# Shaping a minibinder for ribonuclease HII

How does a small helical protein hold on to a surface that is part grease and part charge? The site before us, on ribonuclease HII from a Pseudomonadota bacterium, mixes phenylalanines, leucines and valine with glutamates and exposed backbone. A binder has to cover the nonpolar groups without leaving the polar ones short of partners.

Here is the target: MKAYKLSLFDESQLVNKIICGIDEVGRGPLAGPVVASAVVLPEGFFLPEIKDSKKLNSKKISELAQLIKFVAVSYSLGFRDNKFIDDTDILTATFYSMADAVNSLSVKPDIVLIDGNQENPFIKNILQKAVIKGDSKVIAISAASIIAKDFRDKLMIEYSKKYPQYGFEKNMGYGTKYHRDAIKRYGICEIHRKSFLKDLLIEENRLFE

And here is the starting binder, 79 residues long: MKKKFTKKEKKKLKKKFKKEFKKLKKKGKKFTSMDELLLESLLNILAAGGEPSPALKERYEKMPEEVRKRFEEILEEVR

Structure prediction before any mutation:
Amino acid sequence: MKAYKLSLFDESQLVNKIICGIDEVGRGPLAGPVVASAVVLPEGFFLPEIKDSKKLNSKKISELAQLIKFVAVSYSLGFRDNKFIDDTDILTATFYSMADAVNSLSVKPDIVLIDGNQENPFIKNILQKAVIKGDSKVIAISAASIIAKDFRDKLMIEYSKKYPQYGFEKNMGYGTKYHRDAIKRYGICEIHRKSFLKDLLIEENRLFE
Amino acid sequence: MKKKFTKKEKKKLKKKFKKEFKKLKKKGKKFTSMDELLLESLLNILAAGGEPSPALKERYEKMPEEVRKRFEEILEEVR
């Protein structure tokens, strides 16, 4: 084996290793869960469409999510609902979602590559590495992002059938003007993150003076 | 394990794959964008000497025989 330059990941250590990518979606919305996915891909898998996933419409995201489900060695989801987020915080909920996803894989990865700048304190006994902008740099992280987004988008569309007044089918729970106006008009529903809405709720209370 | 394809062979495979699947689309066969993505994925995995997942193998076996035969011919023609 030839000597490699020192790097955060020695290239020889990654050969024949089970590599898991992790990402989450839904940290910013005013409603619904935060969702994480963990994905293990087979050696040699590559599609340029996956690395450009940030610019894709929902139809293409759903198509690629279905593809990843066929291609992956293993994939999983983890999530925490709005009540958990309110009882803790969004960072804690995200970390638990990611840990659940990793622990639900059908194989134990040798290394977990996590999108972002922080290692996950709840992932135990597995080598991990945070990768800044990992969803554009590491195909397994890009794949995890797609799986998580497809799941969460479909869940929010289902919620829009129960709570049609908030526009969840288009805004996915994010705080668009339409969504915020609907909250002012109709109040919140069961899946709203009360902890995210303090300023909006204060404004609403002023209307009753 | 199966023989890996060289960089030159991988480029040849990708060119031939794109050309042949344009032909399959023109034949009016039901060949979806999902089918194309699955075959491209399988091509890249096999060319690297990797092992496709059981789910990918099963999905491939459900593709029309004409598609599978042509895909396998492309792999043999480049080797």

Every structure and every effect of a sequence change here is inferred from computer prediction, with nothing measured. All swaps are made in the binder, and each variant is built from and compared with the incumbent, the best design so far.

## Tyrosine in place of Leu37, methionine in place of Ser41

We begin by enlarging two residues on the binder's second helix. Leu37 rests against the target's Glu63 and Leu67, and Ser41 against its Phe45.

The modelled interaction gets much weaker. Tyr37 hydrogen-bonds to the target's Glu49, and Met41 reaches its Leu47, Leu67 and Val71, but binder residues 33 and 34 lose hold of target Glu63. The added bulk may unseat the helix.

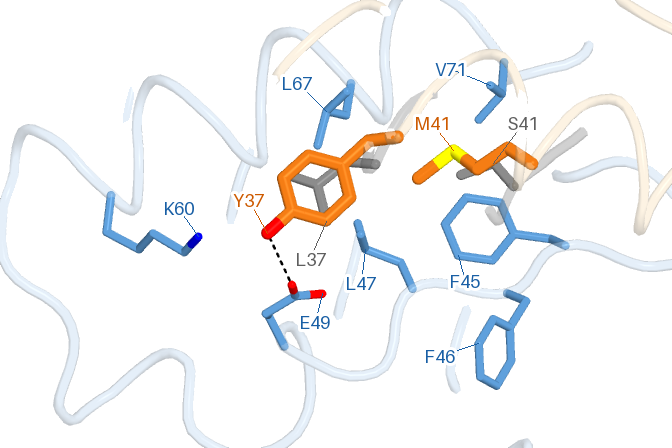
Tyr37 and Met41 near target Phe45, Glu49 and Leu67, with old side chains gray, new ones orange and target residues blue. The close-ups each come from a single predicted structure, whose polar contacts are dashed; the text goes by what most predictions agree on, which may be fewer bonds.

## Aspartate in place of Ser53

Ser53, in a binder loop, hydrogen-bonds to the backbone of the target's Phe70. With aspartate there, the predicted interaction weakens sharply, and no reliable arrangement of the two proteins emerges. A likely reason is that a carboxylate cannot donate a hydrogen bond as a hydroxyl does.

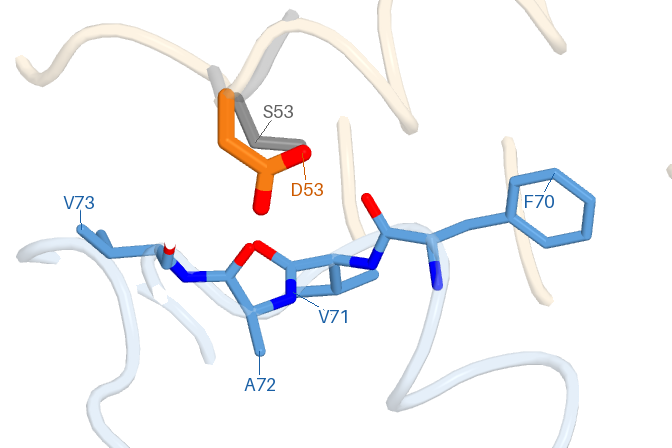
Aspartate in place of Ser53, laid onto the earlier pose beside target Phe70 and Val71.

## Alanine in place of Met34, aspartate in place of Glu51

Both swaps shorten a side chain. Met34, on the second helix, lies across the target's Glu63, Gln66 and Leu67, while the loop residue Glu51 only grazes its Pro42.

The computed interaction is far weaker, with no dependable docking. Losing methionine's broad contact is the natural suspect, though the swaps are not separated.

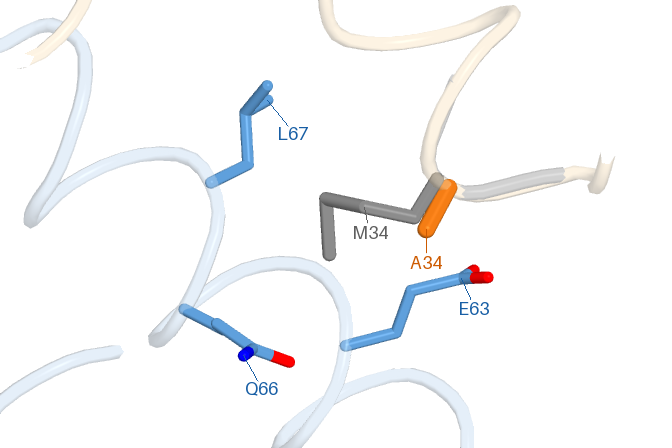
Alanine in place of Met34, overlaid on the earlier pose with target Glu63, Gln66 and Leu67.

## Tyrosine in place of Ser33 and of Gly50

Two small residues become aromatic. Ser33, on the second helix, hydrogen-bonds to the target's Glu63, and Gly50, in the loop, brushes its Glu43.

A steep fall in modelled strength follows, and the binder's placement becomes uncertain. One ring could disrupt the hydrogen bond, or the other could strain a loop that relies on glycine's flexibility.

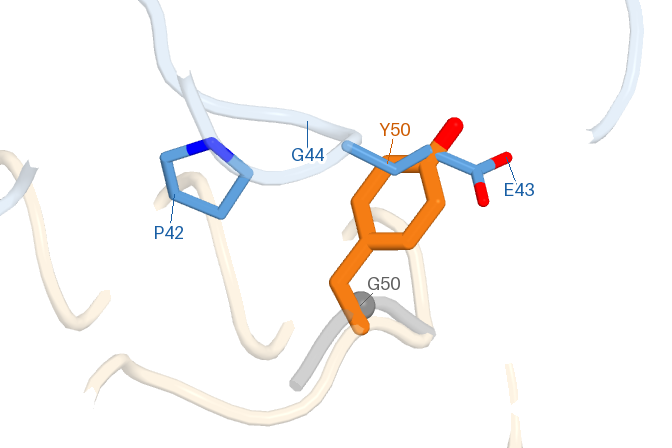
Tyrosine in place of Gly50, set on the earlier pose near target Pro42, Glu43 and Gly44.

## Arginine in place of Lys10, lysine in place of Glu40

Lys10, on the first helix, has no lasting contact with the target. Glu40, on the second, leans on the target's Leu47 with its negative charge close to target Glu49.

The modelled interaction gets stronger, and this variant becomes the incumbent. Lys40 keeps the leucine contact and forms a salt bridge with that glutamate, while Arg10 stays out of the interface. Turning repulsion into attraction is the probable explanation, although neither swap is tried alone.

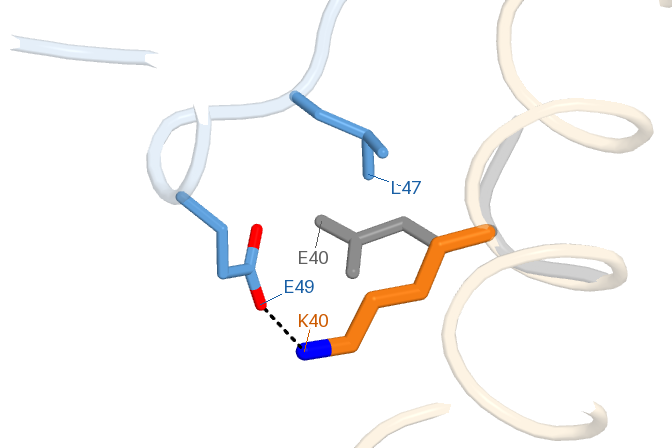
Lysine in place of Glu40 beside target Leu47 and Glu49, with the old binder laid onto the new pose.

## Glutamine in place of Ile45, alanine in place of Arg68

The binder's Ile45, on the second helix, nestles against the target's Pro42 and Phe45. Arg68, on the fourth helix, makes no regular contact with the target.

This pair leaves the predicted interaction much weaker and the pose unresolved. A polar amide is presumably a poor partner for two nonpolar rings, though losing the arginine could also affect the binder's fold.

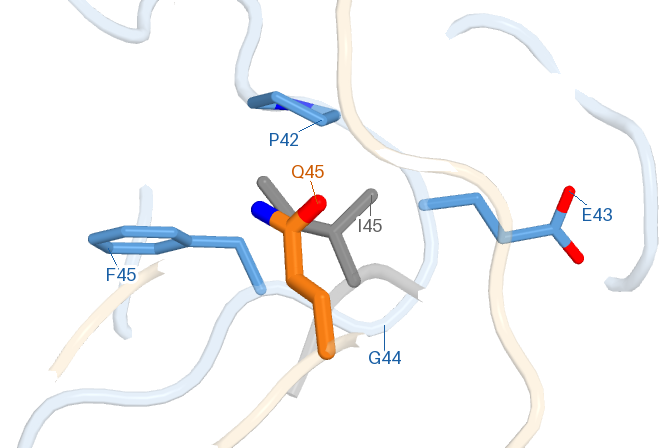
Glutamine in place of Ile45, with target Pro42 and Phe45.

## Threonine in place of Ser53, glycine in place of Ala55

Here one methyl group is added and another removed. Ser53 bonds to the backbone of the target's Phe70, and Ala55, on the third helix, touches that same residue.

The result is a stronger modelled interaction, and both swaps are carried forward. Thr53 hydrogen-bonds to the backbone of target Phe70 and Val71 and fits against Val71 and Val73, while Gly55 scarcely meets the target. Threonine plausibly helps by adding nonpolar surface while keeping the hydroxyl, but glycine may contribute too.

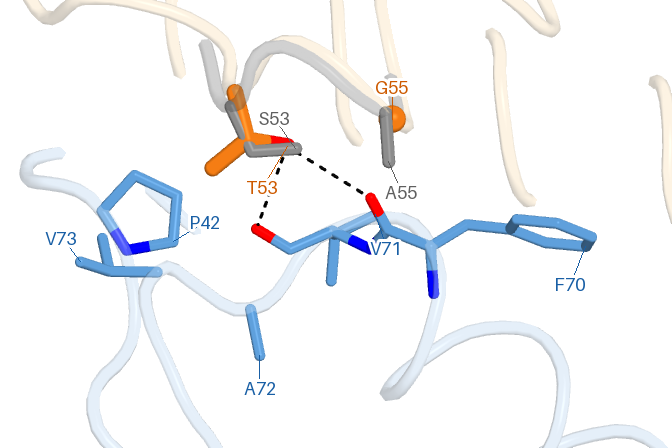
Threonine in place of Ser53 and glycine in place of Ala55, by target Phe70, Val71 and Val73.

## Histidine in place of Met34, glutamate in place of Arg59

Met34 spans the target's Glu63, Gln66 and Leu67, and Arg59, on the third helix, lies against its Phe70. With both replaced, the computed interaction weakens.

His34 trades methionine's packing for a backbone hydrogen bond with target Glu63 and contact with Phe70. Glu59 still touches that ring, but the binder's Leu38 no longer does. Poorer nonpolar coverage may be the cost.

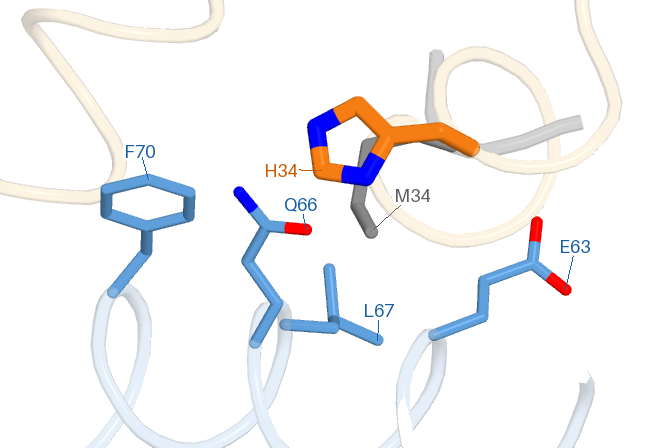
Histidine in place of Met34, among target Glu63, Gln66, Leu67 and Phe70.

## Tyrosine in place of Arg59

This single swap offers the target's Phe70 an aromatic neighbour where Arg59 now rests. The modelled interaction comes out weaker.

Tyr59 does meet the ring, but the binder's Thr53 loses its hydrogen bond to the backbone of target Val71. Perhaps the rigid side chain nudges the loop out of position.

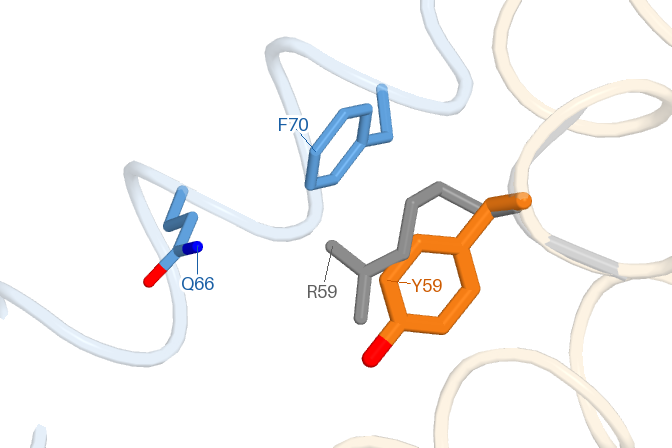
Tyrosine in place of Arg59, next to target Gln66 and Phe70.

## Asparagine in place of Gly50, isoleucine in place of Gly55

Two glycines acquire side chains. Gly50 skims the target's Glu43, and Gly55 its Phe70.

Predicted strength drops a long way, and no trustworthy complex forms. Such light contacts explain little; altered loop geometry or crowding against the phenylalanine could be responsible.

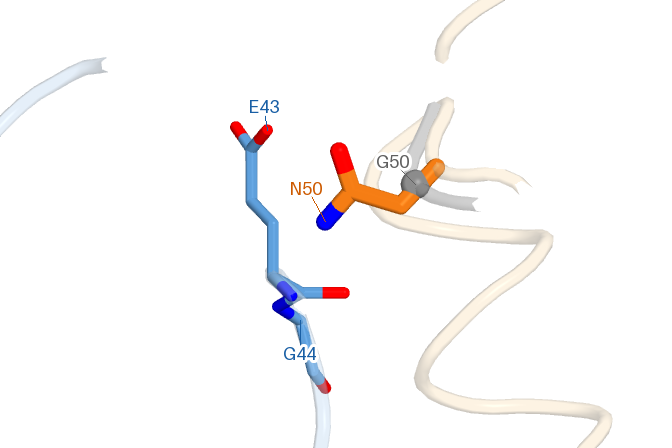
Asparagine in place of Gly50, superposed on the earlier pose near target Glu43 and Gly44.

## Aspartate in place of Leu37, methionine in place of Arg59

In the incumbent, Leu37 touches the target's Glu49, Glu63 and Leu67, and Arg59 its Phe70. The swaps make the modelled interaction much weaker.

The binder shifts: Asp37 moves to target Phe46 and Pro48, Met59 covers target Leu67 and Phe70, and Ser33 loses its bond to target Glu63. An acid between two glutamates is probably repelled.

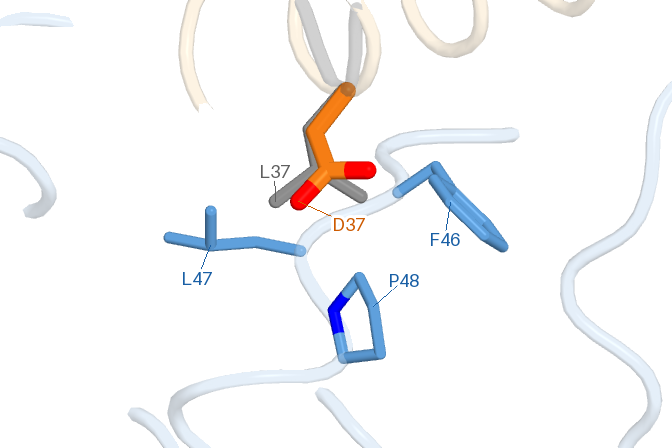
Aspartate in place of Leu37 near target Phe46, Leu47 and Pro48, with the old binder laid onto the new pose.

## Leucine in place of Gly50, isoleucine in place of Leu56

Gly50 just reaches the target's Glu43. Leu56, on the third helix, packs against target Val71 and shares a backbone-to-backbone hydrogen bond with target Phe70.

The computed interaction becomes far weaker, without a credible pose. Isoleucine branches right beside the backbone and might disturb that bond, but the loss of glycine could equally be to blame.

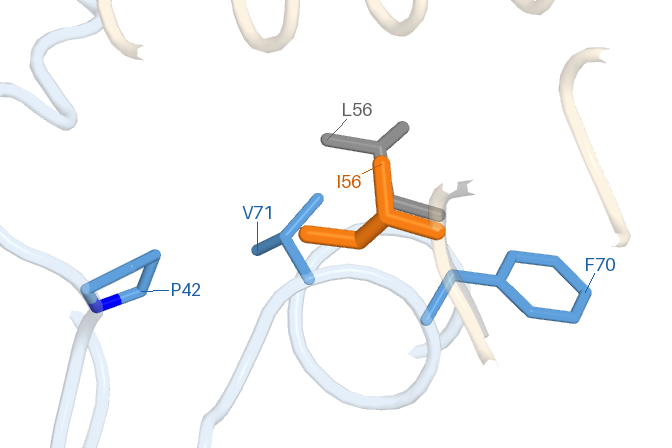
Isoleucine in place of Leu56, placed on the earlier pose with target Pro42, Phe70 and Val71.

## Isoleucine in place of Ser41, serine in place of Arg59

One side chain grows and one shrinks: Ser41 sits against the target's Phe45, and Arg59 against its Phe70. The modelled interaction weakens greatly.

Ser59 keeps its partner, and Ile41 adds target Leu47, Leu67 and Val71. Yet the binder's Ser33 and Leu37 part from target Glu63, and Met34 from target Gln66. This echoes the variant with Met41, suggesting that bulk at 41 levers the helix away.

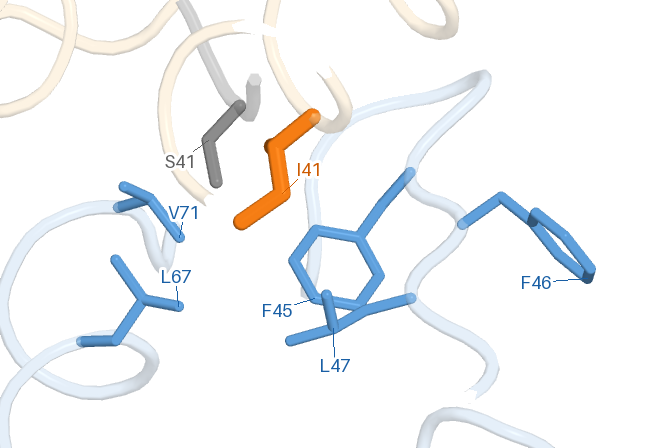
Isoleucine in place of Ser41, surrounded by target Phe45, Leu47, Leu67 and Val71.

## Threonine in place of Leu37, valine in place of Thr53

Leu37 fills the space among the target's Glu49, Glu63 and Leu67. Thr53 bonds to the backbone of target Phe70 and Val71 and packs against Val71 and Val73.

We see a much weaker predicted interaction and no settled docking. Valine has threonine's shape without its hydroxyl, and threonine lacks leucine's reach, so either loss could matter.

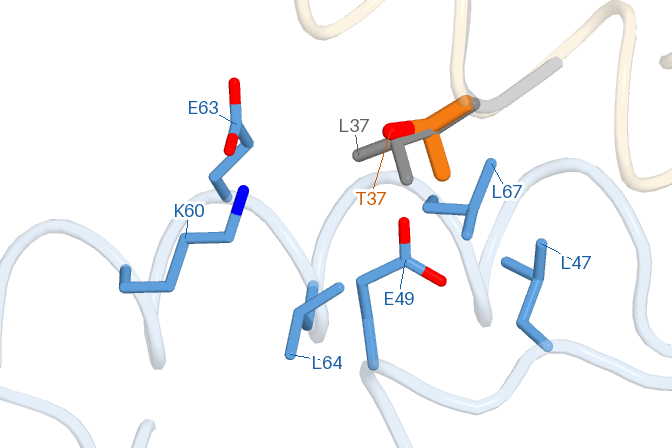
Threonine in place of Leu37, overlaid on the earlier pose with target Glu49, Glu63 and Leu67.

## Alanine in place of Leu37, leucine in place of Lys40

Leu37 contacts the target's Glu49, Glu63 and Leu67, while Lys40 rests on its Leu47 and pairs with its Glu49. Replacing both costs a great deal of modelled strength.

Both new residues hardly reach the target, and the salt bridge is gone. The binder's Ser33 and Thr53 also lose hydrogen bonds, to target Glu63 and Val71 respectively, suggesting a general loosening.

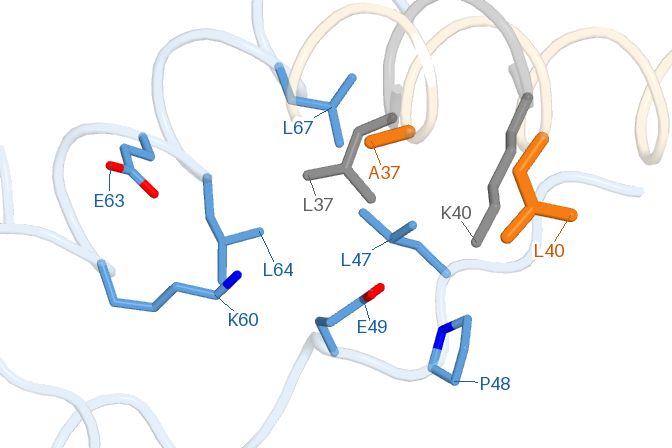
Alanine in place of Leu37 and leucine in place of Lys40, facing target Leu47, Glu49 and Leu67.

## Proline in place of Ser33, valine in place of Leu56

Ser33 hydrogen-bonds to the target's Glu63, and Leu56 engages the backbone of its Phe70 and the side of its Val71.

The computed interaction is much weaker, and the complex is poorly defined. Proline cannot donate a hydrogen bond and valine is shorter than leucine, so two separate footholds may suffer.

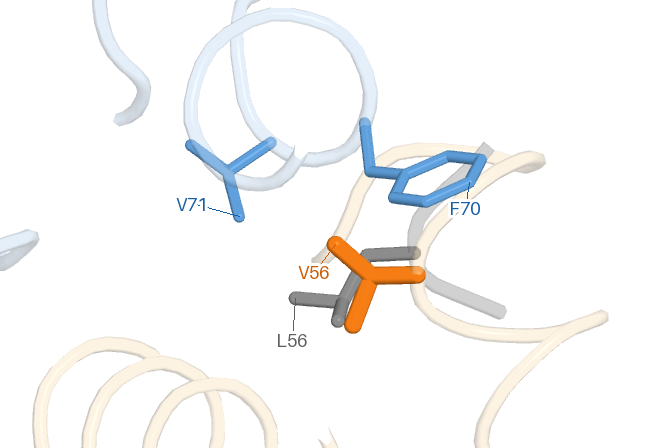
Valine in place of Leu56, beside target Phe70 and Val71.

## Valine in place of Met34 and of Thr53

Met34 covers the target's Glu63, Gln66 and Leu67, and Thr53 holds the backbone of its Phe70 and Val71. With valine at both positions, the predicted interaction falls off heavily.

No convincing pose remains. The missing hydroxyl at 53 is again a suspect, as is the shortened reach at 34.

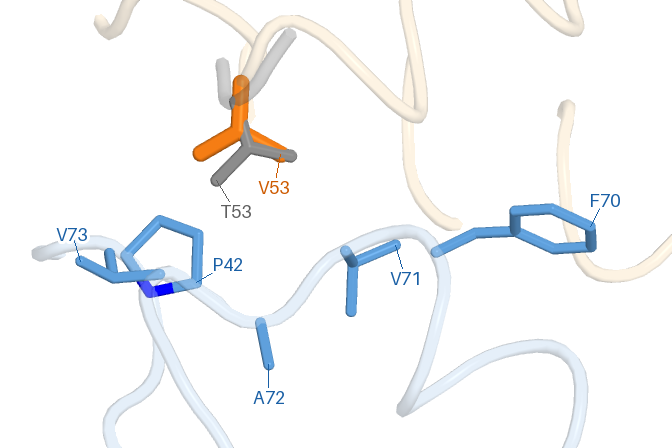
Valine in place of Thr53, near target Phe70, Val71 and Val73.

## Glutamine in place of Arg59

Arg59 lies against the target's Phe70, and this swap makes it shorter and neutral. The modelled interaction gets stronger, giving a new incumbent.

Gln59 keeps the same partner, and the gains appear elsewhere: Met34 reaches target Phe70, Leu37 target Leu64, and Thr53 target Pro42. A modest, flexible side chain may let the binder settle closer, though the contact at 59 does not itself explain the gain.

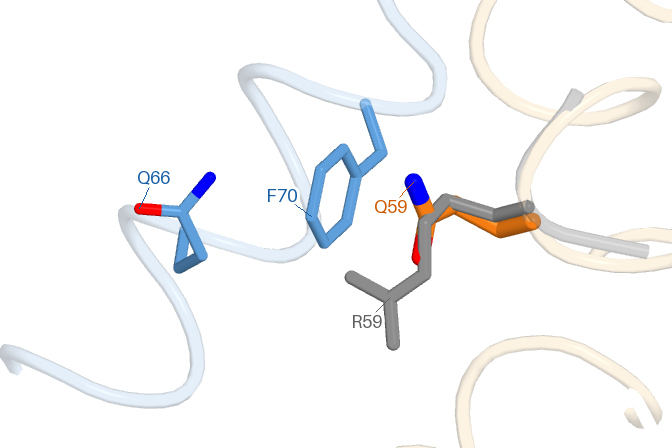
Glutamine in place of Arg59, alongside target Gln66 and Phe70.

## What this target wants from a binder

That variant is the best overall. It carries Arg10, Lys40, Thr53, Gly55 and Gln59, and its confidently modelled interaction is far stronger than the starting design's.

Its sequence is: MKKKFTKKERKKLKKKFKKEFKKLKKKGKKFTSMDELLLKSLLNILAAGGEPTPGLKEQYEKMPEEVRKRFEEILEEVR

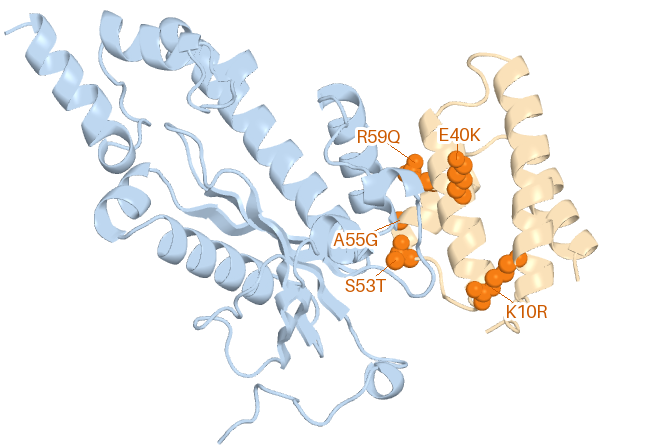
The final complex, with the target pale blue, the binder pale orange and the side chains that differ from the start as orange spheres.

The predictions favor a nonpolar face on the binder's second helix: Met34, Leu37 and Leu38 around the target's Leu67, and Ile45 against its Pro42 and Phe45, with a small serine at 41. Polar partners complete that helix. Ser33 bonds to target Glu63, Asn44 to the backbone of target Phe46, and Lys40 offers a positive charge to target Glu49.

Around the target's Phe70 and Val71, they favor a small hydroxyl-bearing residue at binder position 53, leucine at 56, and glutamine over arginine or tyrosine at 59.

They disfavor acids at 37, 40 and 53, bulk at 41, shorter side chains at 34 and 37, branching next to the backbone at 56, and replacing Gly50. Most of these cautions come from paired swaps, so they remain tentative. Throughout, the predictions favor a binder that keeps hold of both target Glu63 and the backbone around target Phe70, over one that gains new contacts at their expense.